# Designing a minibinder for a GST N-terminal domain-containing protein

The target is a GST N-terminal domain-containing protein, or possibly one domain of it.

Target sequence: MIQIVGRQSSHYTRLVRLFAHELGLAYELVPIHALLSDDPAVFAGNPALKLPALRDGDAVVWGSGNACRWLARRAGAEAGVAWPEDARSPLAMNAHELVAHAMAVQVEVVFHEFVAKRPPDAASHKRRASLMNTLAWLDAQLATVRAELPAARLRWLEAALFCLLEHLPFRNPVDMRPWPRLRAFVAEWGARPSALATPYVFDPPPAAA

Starting binder: SIRRLQVKINDDDDDDEIRRHFREARRDMEENGEDLPLYRELYRLFRRDPAAFREYVRNQLVDD

Computed backbone of the complex, before any changes:
């Protein structure tokens, strides 16, 4: 049995779950309840204390990128997925870089502004500017980037961008009216059975003893 | 919605403030037909062990 160790509220975990659904692989979600723990065992042995992880028998891989690759290899479908390294133009390469960075910035914004509720400072302004500039750029370039990628039912860029864009209203509400192409993309991609099966929610507490 | 309950709770809320958040969440759920079993599970945890409830909420709100 494949196990995805992570959270239903995590955009990195969702990316792995989307890959499992799109590739037709069964899995069990194993929630991490003690995310603030400094014990690697909570994170499937990951010394970086980060989610997600994937278990498949005795194999354990850490991080969403490794997990997505493992799933595609397990399904015999790795050549049929459009991966970040399949981007050949600087435009498409930069789109992948920006989506990866925005996924990380989203975590930082959520923590600093909504969890810790820290007052604004120069660093927080830069993080928000980074995210907003990235969204504007992707809105303007998304159609061209998608046209340059290999024809594939599953593309890492699209799945990751979808995870990010739906995470915004969940944890970091942003006015999306300036970015109609991103809104259209979310509506289109969100109709997939994989997307419908993996909505963002907070995992319930562990069962009472 | 019940997911909004967890976001509304502040680290410095006392138990009475948390009870108020639960009452508000219950009204919202009843008006909107939302999931009552999760509300009951969270409320039961809070009643049984407020410290464990606060730890659960703190850990759930952290994103990684």
């Amino acid at each position: 049995m494949i196990q995805i160790v992570g959270r239903q509220s995590s955009h990195y975990t969702r990316l792995v779950r989307l890959f499992a659904h799109e590739l037709g692989l069964a899995y069990e979600l194993v929630p991490i309840h003690a995310l603030l723990s400094d014990d690697p065992a909570v994170f499937a042995g990951n010394p970086a204390l980060k989610l997600p992880a994937l278990r498949d028998g005795d194999a354990v891989v850490w991080g969403s990128g490794n997990a997505c690759r493992w799933l595609a290899r397990r399904a015999g479908a790795e050549a049929g997925v459009a991966w970040p390294e399949d981007a050949r133009s600087p435009l498409a390469m930069n789109a992948h870089e920006l989506v990866a960075h925005a996924m990380a910035v989203q975590v930082e914004v959520v923590f600093h502004e909504f969890v810790a509720k820290r007052p604004p400072d120069a660093a927080s302004h830069k993080r928000r500017a980074s995210l907003m500039n990235t969204l504007a750029w992707l809105d303007a370039q998304l159609a061209t980037v998608r046209a340059e990628l290999p024809a594939a039912r599953l593309r890492w860029l699209e799945a990751a961008l979808f995870c990010l864009l739906e995470h915004l209203p969940f944890r970091n509400p942003v006015d999306m009216r300036p970015w109609p192409r991103l809104r259209a993309f979310v509506a289109e991609w969100g109709a997939r059975p994989s997307a419908l099966a993996t909505p963002y929610v907070f995992d319930p507490p562990p069962a009472a003893a | 919605s019940i997911r909004r309950l967890q976001v509304k709770i502040n680290d410095d809320d006392d138990d009475d403030e948390i009870r108020r958040h639960f009452r508000e969440a219950r009204r919202d759920m009843e008006e909107n037909g939302e999931d009552l079993p999760l509300y009951r599970e969270l409320y039961r945890l809070f009643r049984r062990d407020p410290a464990a409830f606060r730890e659960y909420v703190r850990n759930q709100l952290v994103d990684d």

All structures and binding effects here are computed rather than measured, and they may be mistaken.

## Helix 4 and the binder's loops

Q: Is Y56R predicted to strengthen or weaken the complex, compared with the starting design as baseline?

A: It weakens it. Binder Y56, in helix 4, hydrogen-bonds to the backbone of target D203 and rests against target P204 and P205. Aromatic rings stack well on prolines, and a flexible, charged arginine is probably a poor substitute. The variant's placement is uncertain, so its contacts are unknown.

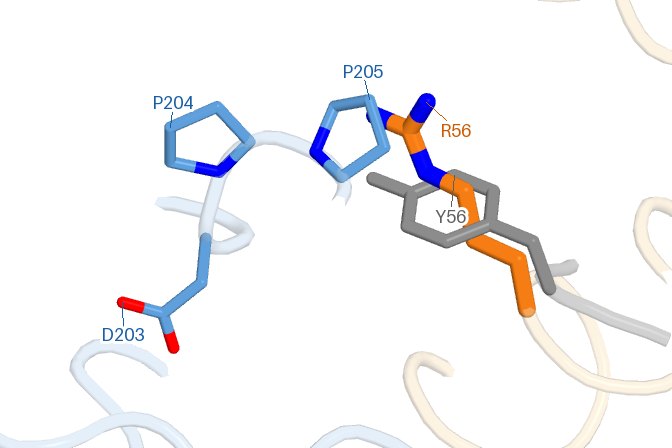
Y56R beside target D203, P204 and P205, with the old side chain gray, the new one orange and target residues blue. Each close-up shows one of several predicted models, with close polar atoms joined by dashes; only those that persist from model to model count as bonds in the text.

Q: Is the N10R variant expected to bind worse than the baseline?

A: No, it is about equivalent. Binder N10, in a loop, hydrogen-bonds to target K117, whereas arginine puts one positive charge near another. That looks unfavorable, but the contact may matter little. The baseline stays.

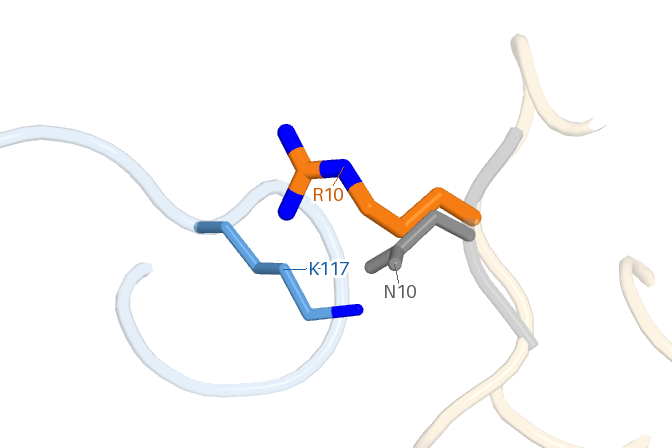
N10R beside target K117.

Q: Consider E41D/R48W/Q60R/D64H. Does it raise, lower or preserve predicted binding?

A: It lowers it. In the binder's helix 3, E41 lies against target P205 and R48 grazes target A208. Binder Q60 hydrogen-bonds to the backbone of target D203, while the terminal D64 sits among target L35, K50 and L51, forming a salt bridge with the lysine. Losing that charge pair could hurt, but the variant has no reliable pose and no single change can be blamed.

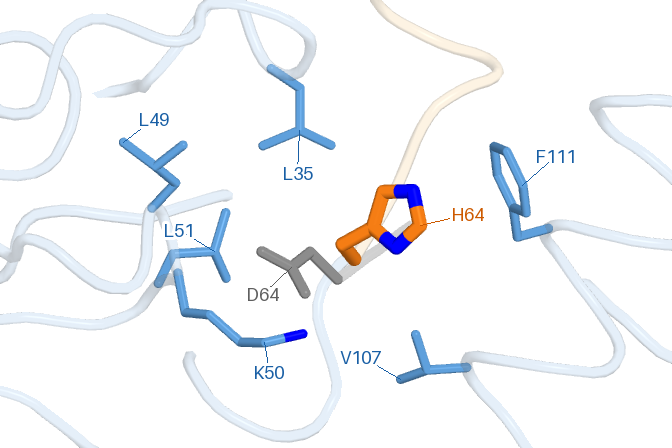
D64H with nearby target residues, including L35, K50 and L51.

## Helices 1 and 3 and their neighbors

Q: Does R3W strengthen or weaken the modelled complex?

A: It strengthens it. Binder R3, in helix 1, only brushes target F170, Y200 and F202. Tryptophan settles against target F114, R171 and F202, and its broad ring probably suits this largely aromatic patch better than a charge does. Binder V7 also trades its contact with target F202 for a backbone hydrogen bond to target K117. R3W joins the baseline.

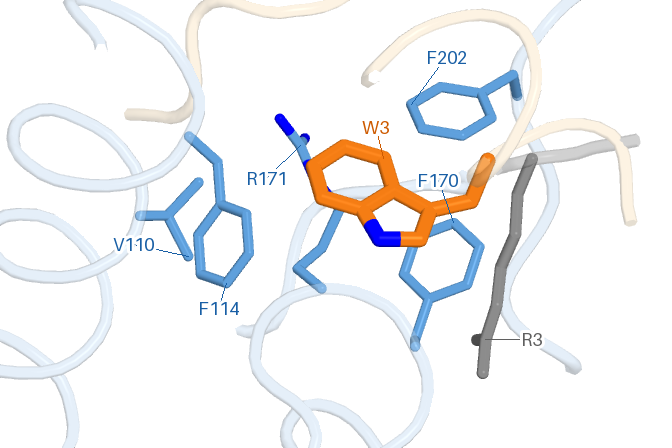
R3W, with the old binder laid onto the new pose, among target V110, F114, F170, R171 and F202.

Q: Is the L45V variant predicted to bind worse than this baseline?

A: Yes, it is worse. Binder L45 reaches from helix 3 to target P205. Valine is also hydrophobic, but it is shorter and less comfortable in a helix. Either could explain the loss, though the pose is too uncertain to tell.

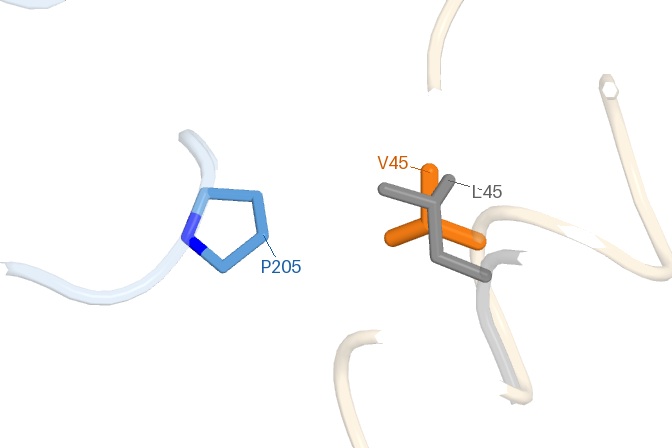
L45V beside target P205.

Q: What does E41K/L42N/Y56F/V62K do to predicted binding?

A: It lowers it sharply, and no dependable pose emerges. Binder E41 only skims the target's prolines, but L42 and Y56 both lean on target P205, and V62, in the binder's tail, lies against target L35 and L36. The variant makes two hydrophobic contact residues polar and removes the hydroxyl of Y56, the likely partner of target D203's backbone. Their separate costs are unknown.

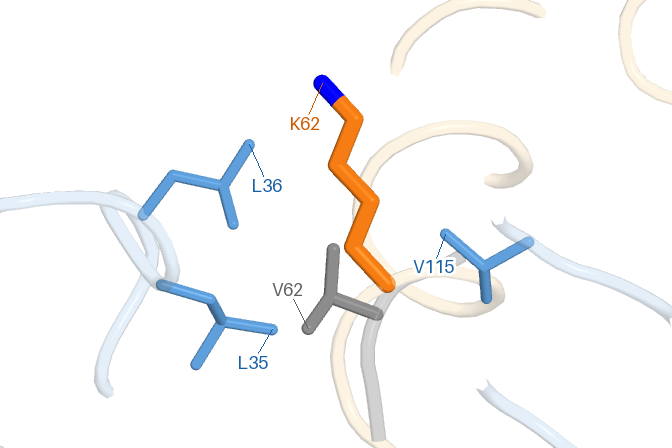
V62K near target L35, L36 and V115.

Q: Should K8R/L38F/L61E/D64N strengthen or weaken the complex?

A: The prediction is that it weakens it, with the binder's position left in doubt. Binder K8 hardly reaches target K117, but L38 meets target F202 and P204, L61 meets target V115, and D64 pairs with target K50. Crowding at 38, a charge against valine or the loss of the acid at 64 could each contribute.

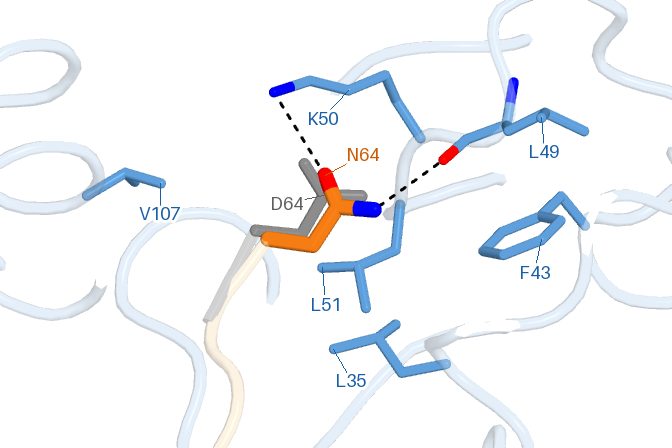
D64N with nearby target residues, including L35, K50 and L51.

Q: Is the R47K variant expected to bind worse than the baseline?

A: No, it is roughly equal. Neither residue at this helix 3 position makes lasting contact with the target, and the positive charge is retained. The change is not kept here.

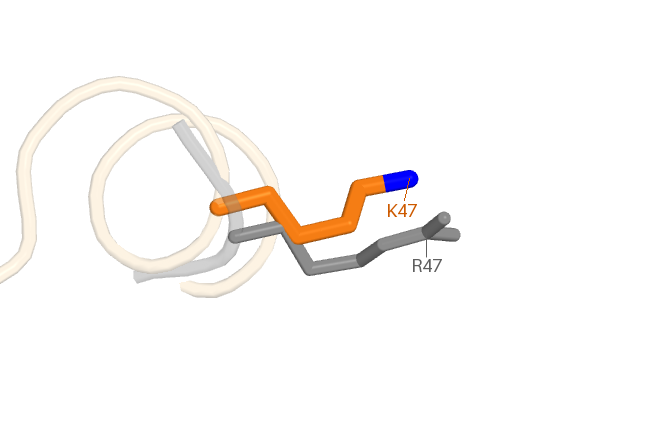
R47K, with no target residue close enough to be drawn.

## Helix 4 and the binder's tail

Q: Consider R58Q. Does it raise, lower or preserve computed binding?

A: It preserves it. Both arginine and glutamine at this helix 4 position rest against target L36, which suggests that the side chain's carbon stem matters more than its charge. The baseline keeps R58.

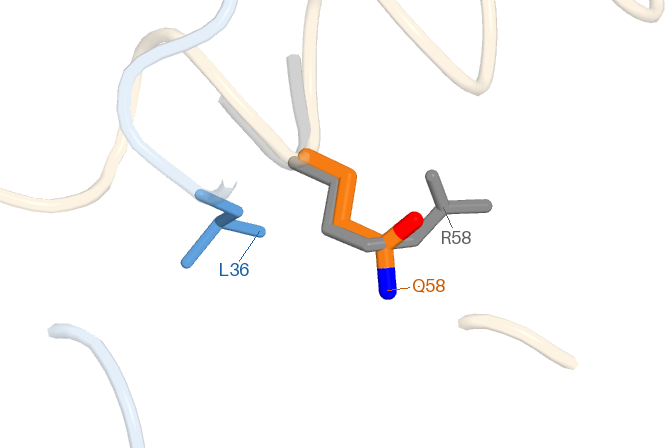
R58Q beside target L36.

Q: Does N59Q strengthen or weaken the predicted complex?

A: It strengthens it. Like asparagine, glutamine touches target H33, A34 and L36 and hydrogen-bonds to the backbone of target L35 and L36, while its own backbone bonds to target R7. Elsewhere, binder W3 gains a contact with target V110. The extra methylene may ease the fit, but the unchanged local contacts do not explain the gain. N59Q is carried forward.

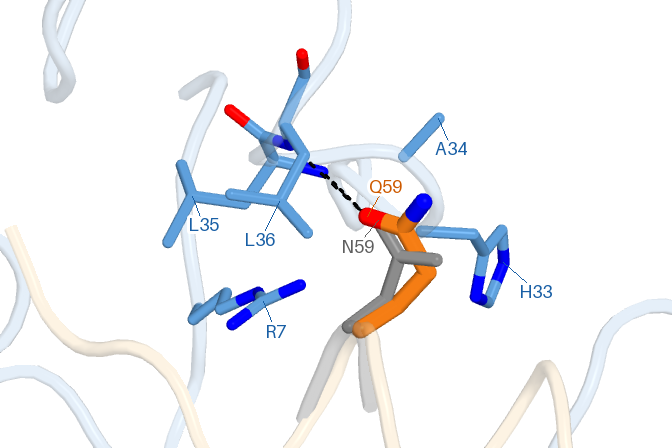
N59Q among target R7, H33, A34, L35 and L36.

Q: Is the Y56K variant predicted to bind worse than the updated baseline?

A: Yes, far worse, and it cannot be placed with any certainty. As with arginine, a flexible positive side chain replaces the tyrosine that covers target P205 and bonds to target D203's backbone. This site appears to favor a ring with a hydrogen-bonding group, even though the neighboring target residue is an acid.

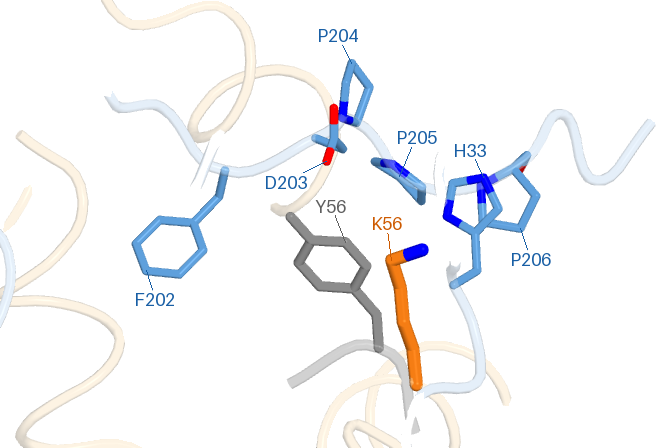
Y56K, with the variant laid onto the earlier design's pose, near target F202, D203, P204 and P205.

Q: Consider D64Y. Does it raise, lower or preserve modelled binding?

A: It lowers it. Tyrosine finds target V107, and binder E41 gains contact with target P205, but position 64 loses its contacts with target L35, K50 and L51, including the salt bridge. Tested alone, this change suggests that the small acid matters, in keeping with the earlier variants containing histidine or asparagine here.

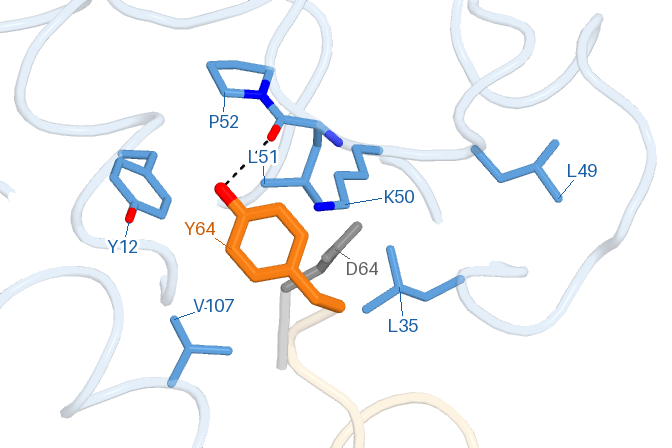
D64Y with nearby target residues, including L35, K50, L51 and V107.

Q: Is V62Y expected to strengthen or weaken the complex?

A: It does neither. Tyrosine keeps the backbone hydrogen bond to target R7 and the contact with target L36, while exchanging target L35 for F111 and V115. One hydrophobic contact seems to compensate for another. The baseline retains V62.

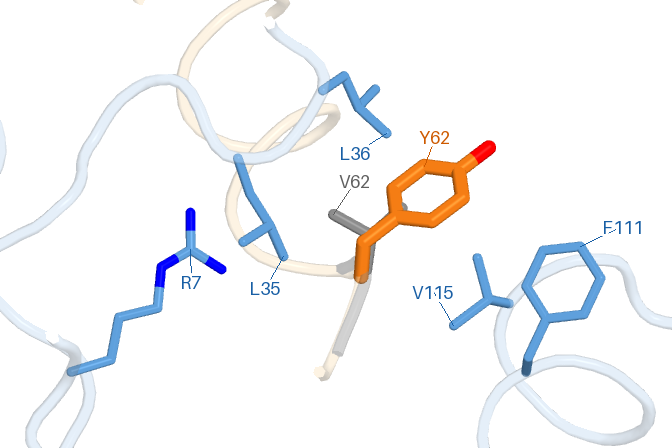
V62Y among target R7, L35, L36, F111 and V115.

## Helix 1 and the target's aromatic patch

Q: Is the Q6F variant predicted to bind worse than the baseline?

A: No, it is better. Binder Q6 has only a glancing contact with target F202, whereas phenylalanine sits against it, a plausible benefit of pairing two rings. Binder W3 and Q60 also gain hydrogen bonds with target R171, and binder E41 meets target P205. Q6F enters the baseline.

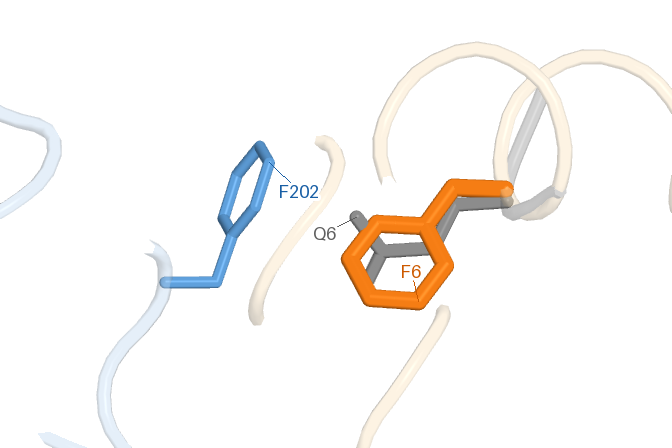
Q6F beside target F202.

Q: Consider W3Y/N10Q/P37A/R47K. Does it raise, lower or preserve predicted binding?

A: It raises it. Binder Y3 keeps tryptophan's contacts with target F114, R171 and F202, including the hydrogen bond to R171's backbone, and exchanges target V110 for F170. Position 10 still only grazes target K117, and positions 37 and 47 have no steady target partner. Binder Q59 loses contact with target H33, and binder Q60 and D63 with target R171. Y3 may fit better, or A37 may affect helix 3, but nothing isolates the cause. All four changes are kept.

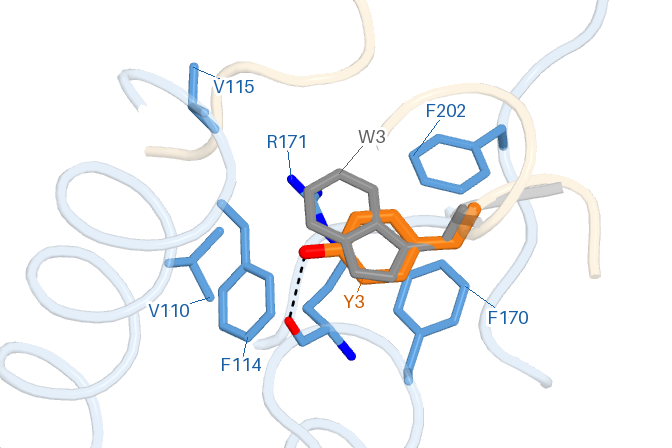
W3Y among target V110, F114, V115, F170, R171 and F202.

## What the target wants

The best design carries R3Y/Q6F/N10Q/P37A/R47K/N59Q. It is predicted to bind far better than the start, with a confidently modelled interface.

Final binder: SIYRLFVKIQDDDDDDEIRRHFREARRDMEENGEDLALYRELYRLFKRDPAAFREYVRQQLVDD

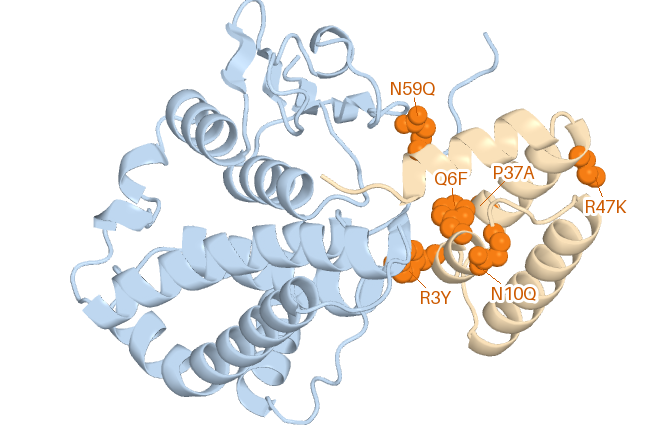
The final complex, with the target pale blue, the binder pale orange and side chains that differ from the start as orange spheres.

The predictions favor aromatic rings at binder positions 3 and 6, the first against target F114, F170, R171 and F202, and the second against F202. Along the target's F202 to P205 stretch, they favor keeping binder Y56 and L45, with L38 and L42 adding hydrophobic contact. Glutamine is preferred to asparagine at binder position 59, beside the target's A34 to L36 loop. Binder L61 covers target V115, position 62 accepts valine or tyrosine against target L36, and D64 supplies the acid for target K50. Binder positions 10, 47 and 58 tolerate the polar replacements tried.

The predictions argue against a positive side chain at binder position 56, valine at 45 and loss of the acid at 64. Making binder positions 42, 61 or 62 polar also looks risky, although those changes appear only in combination with others.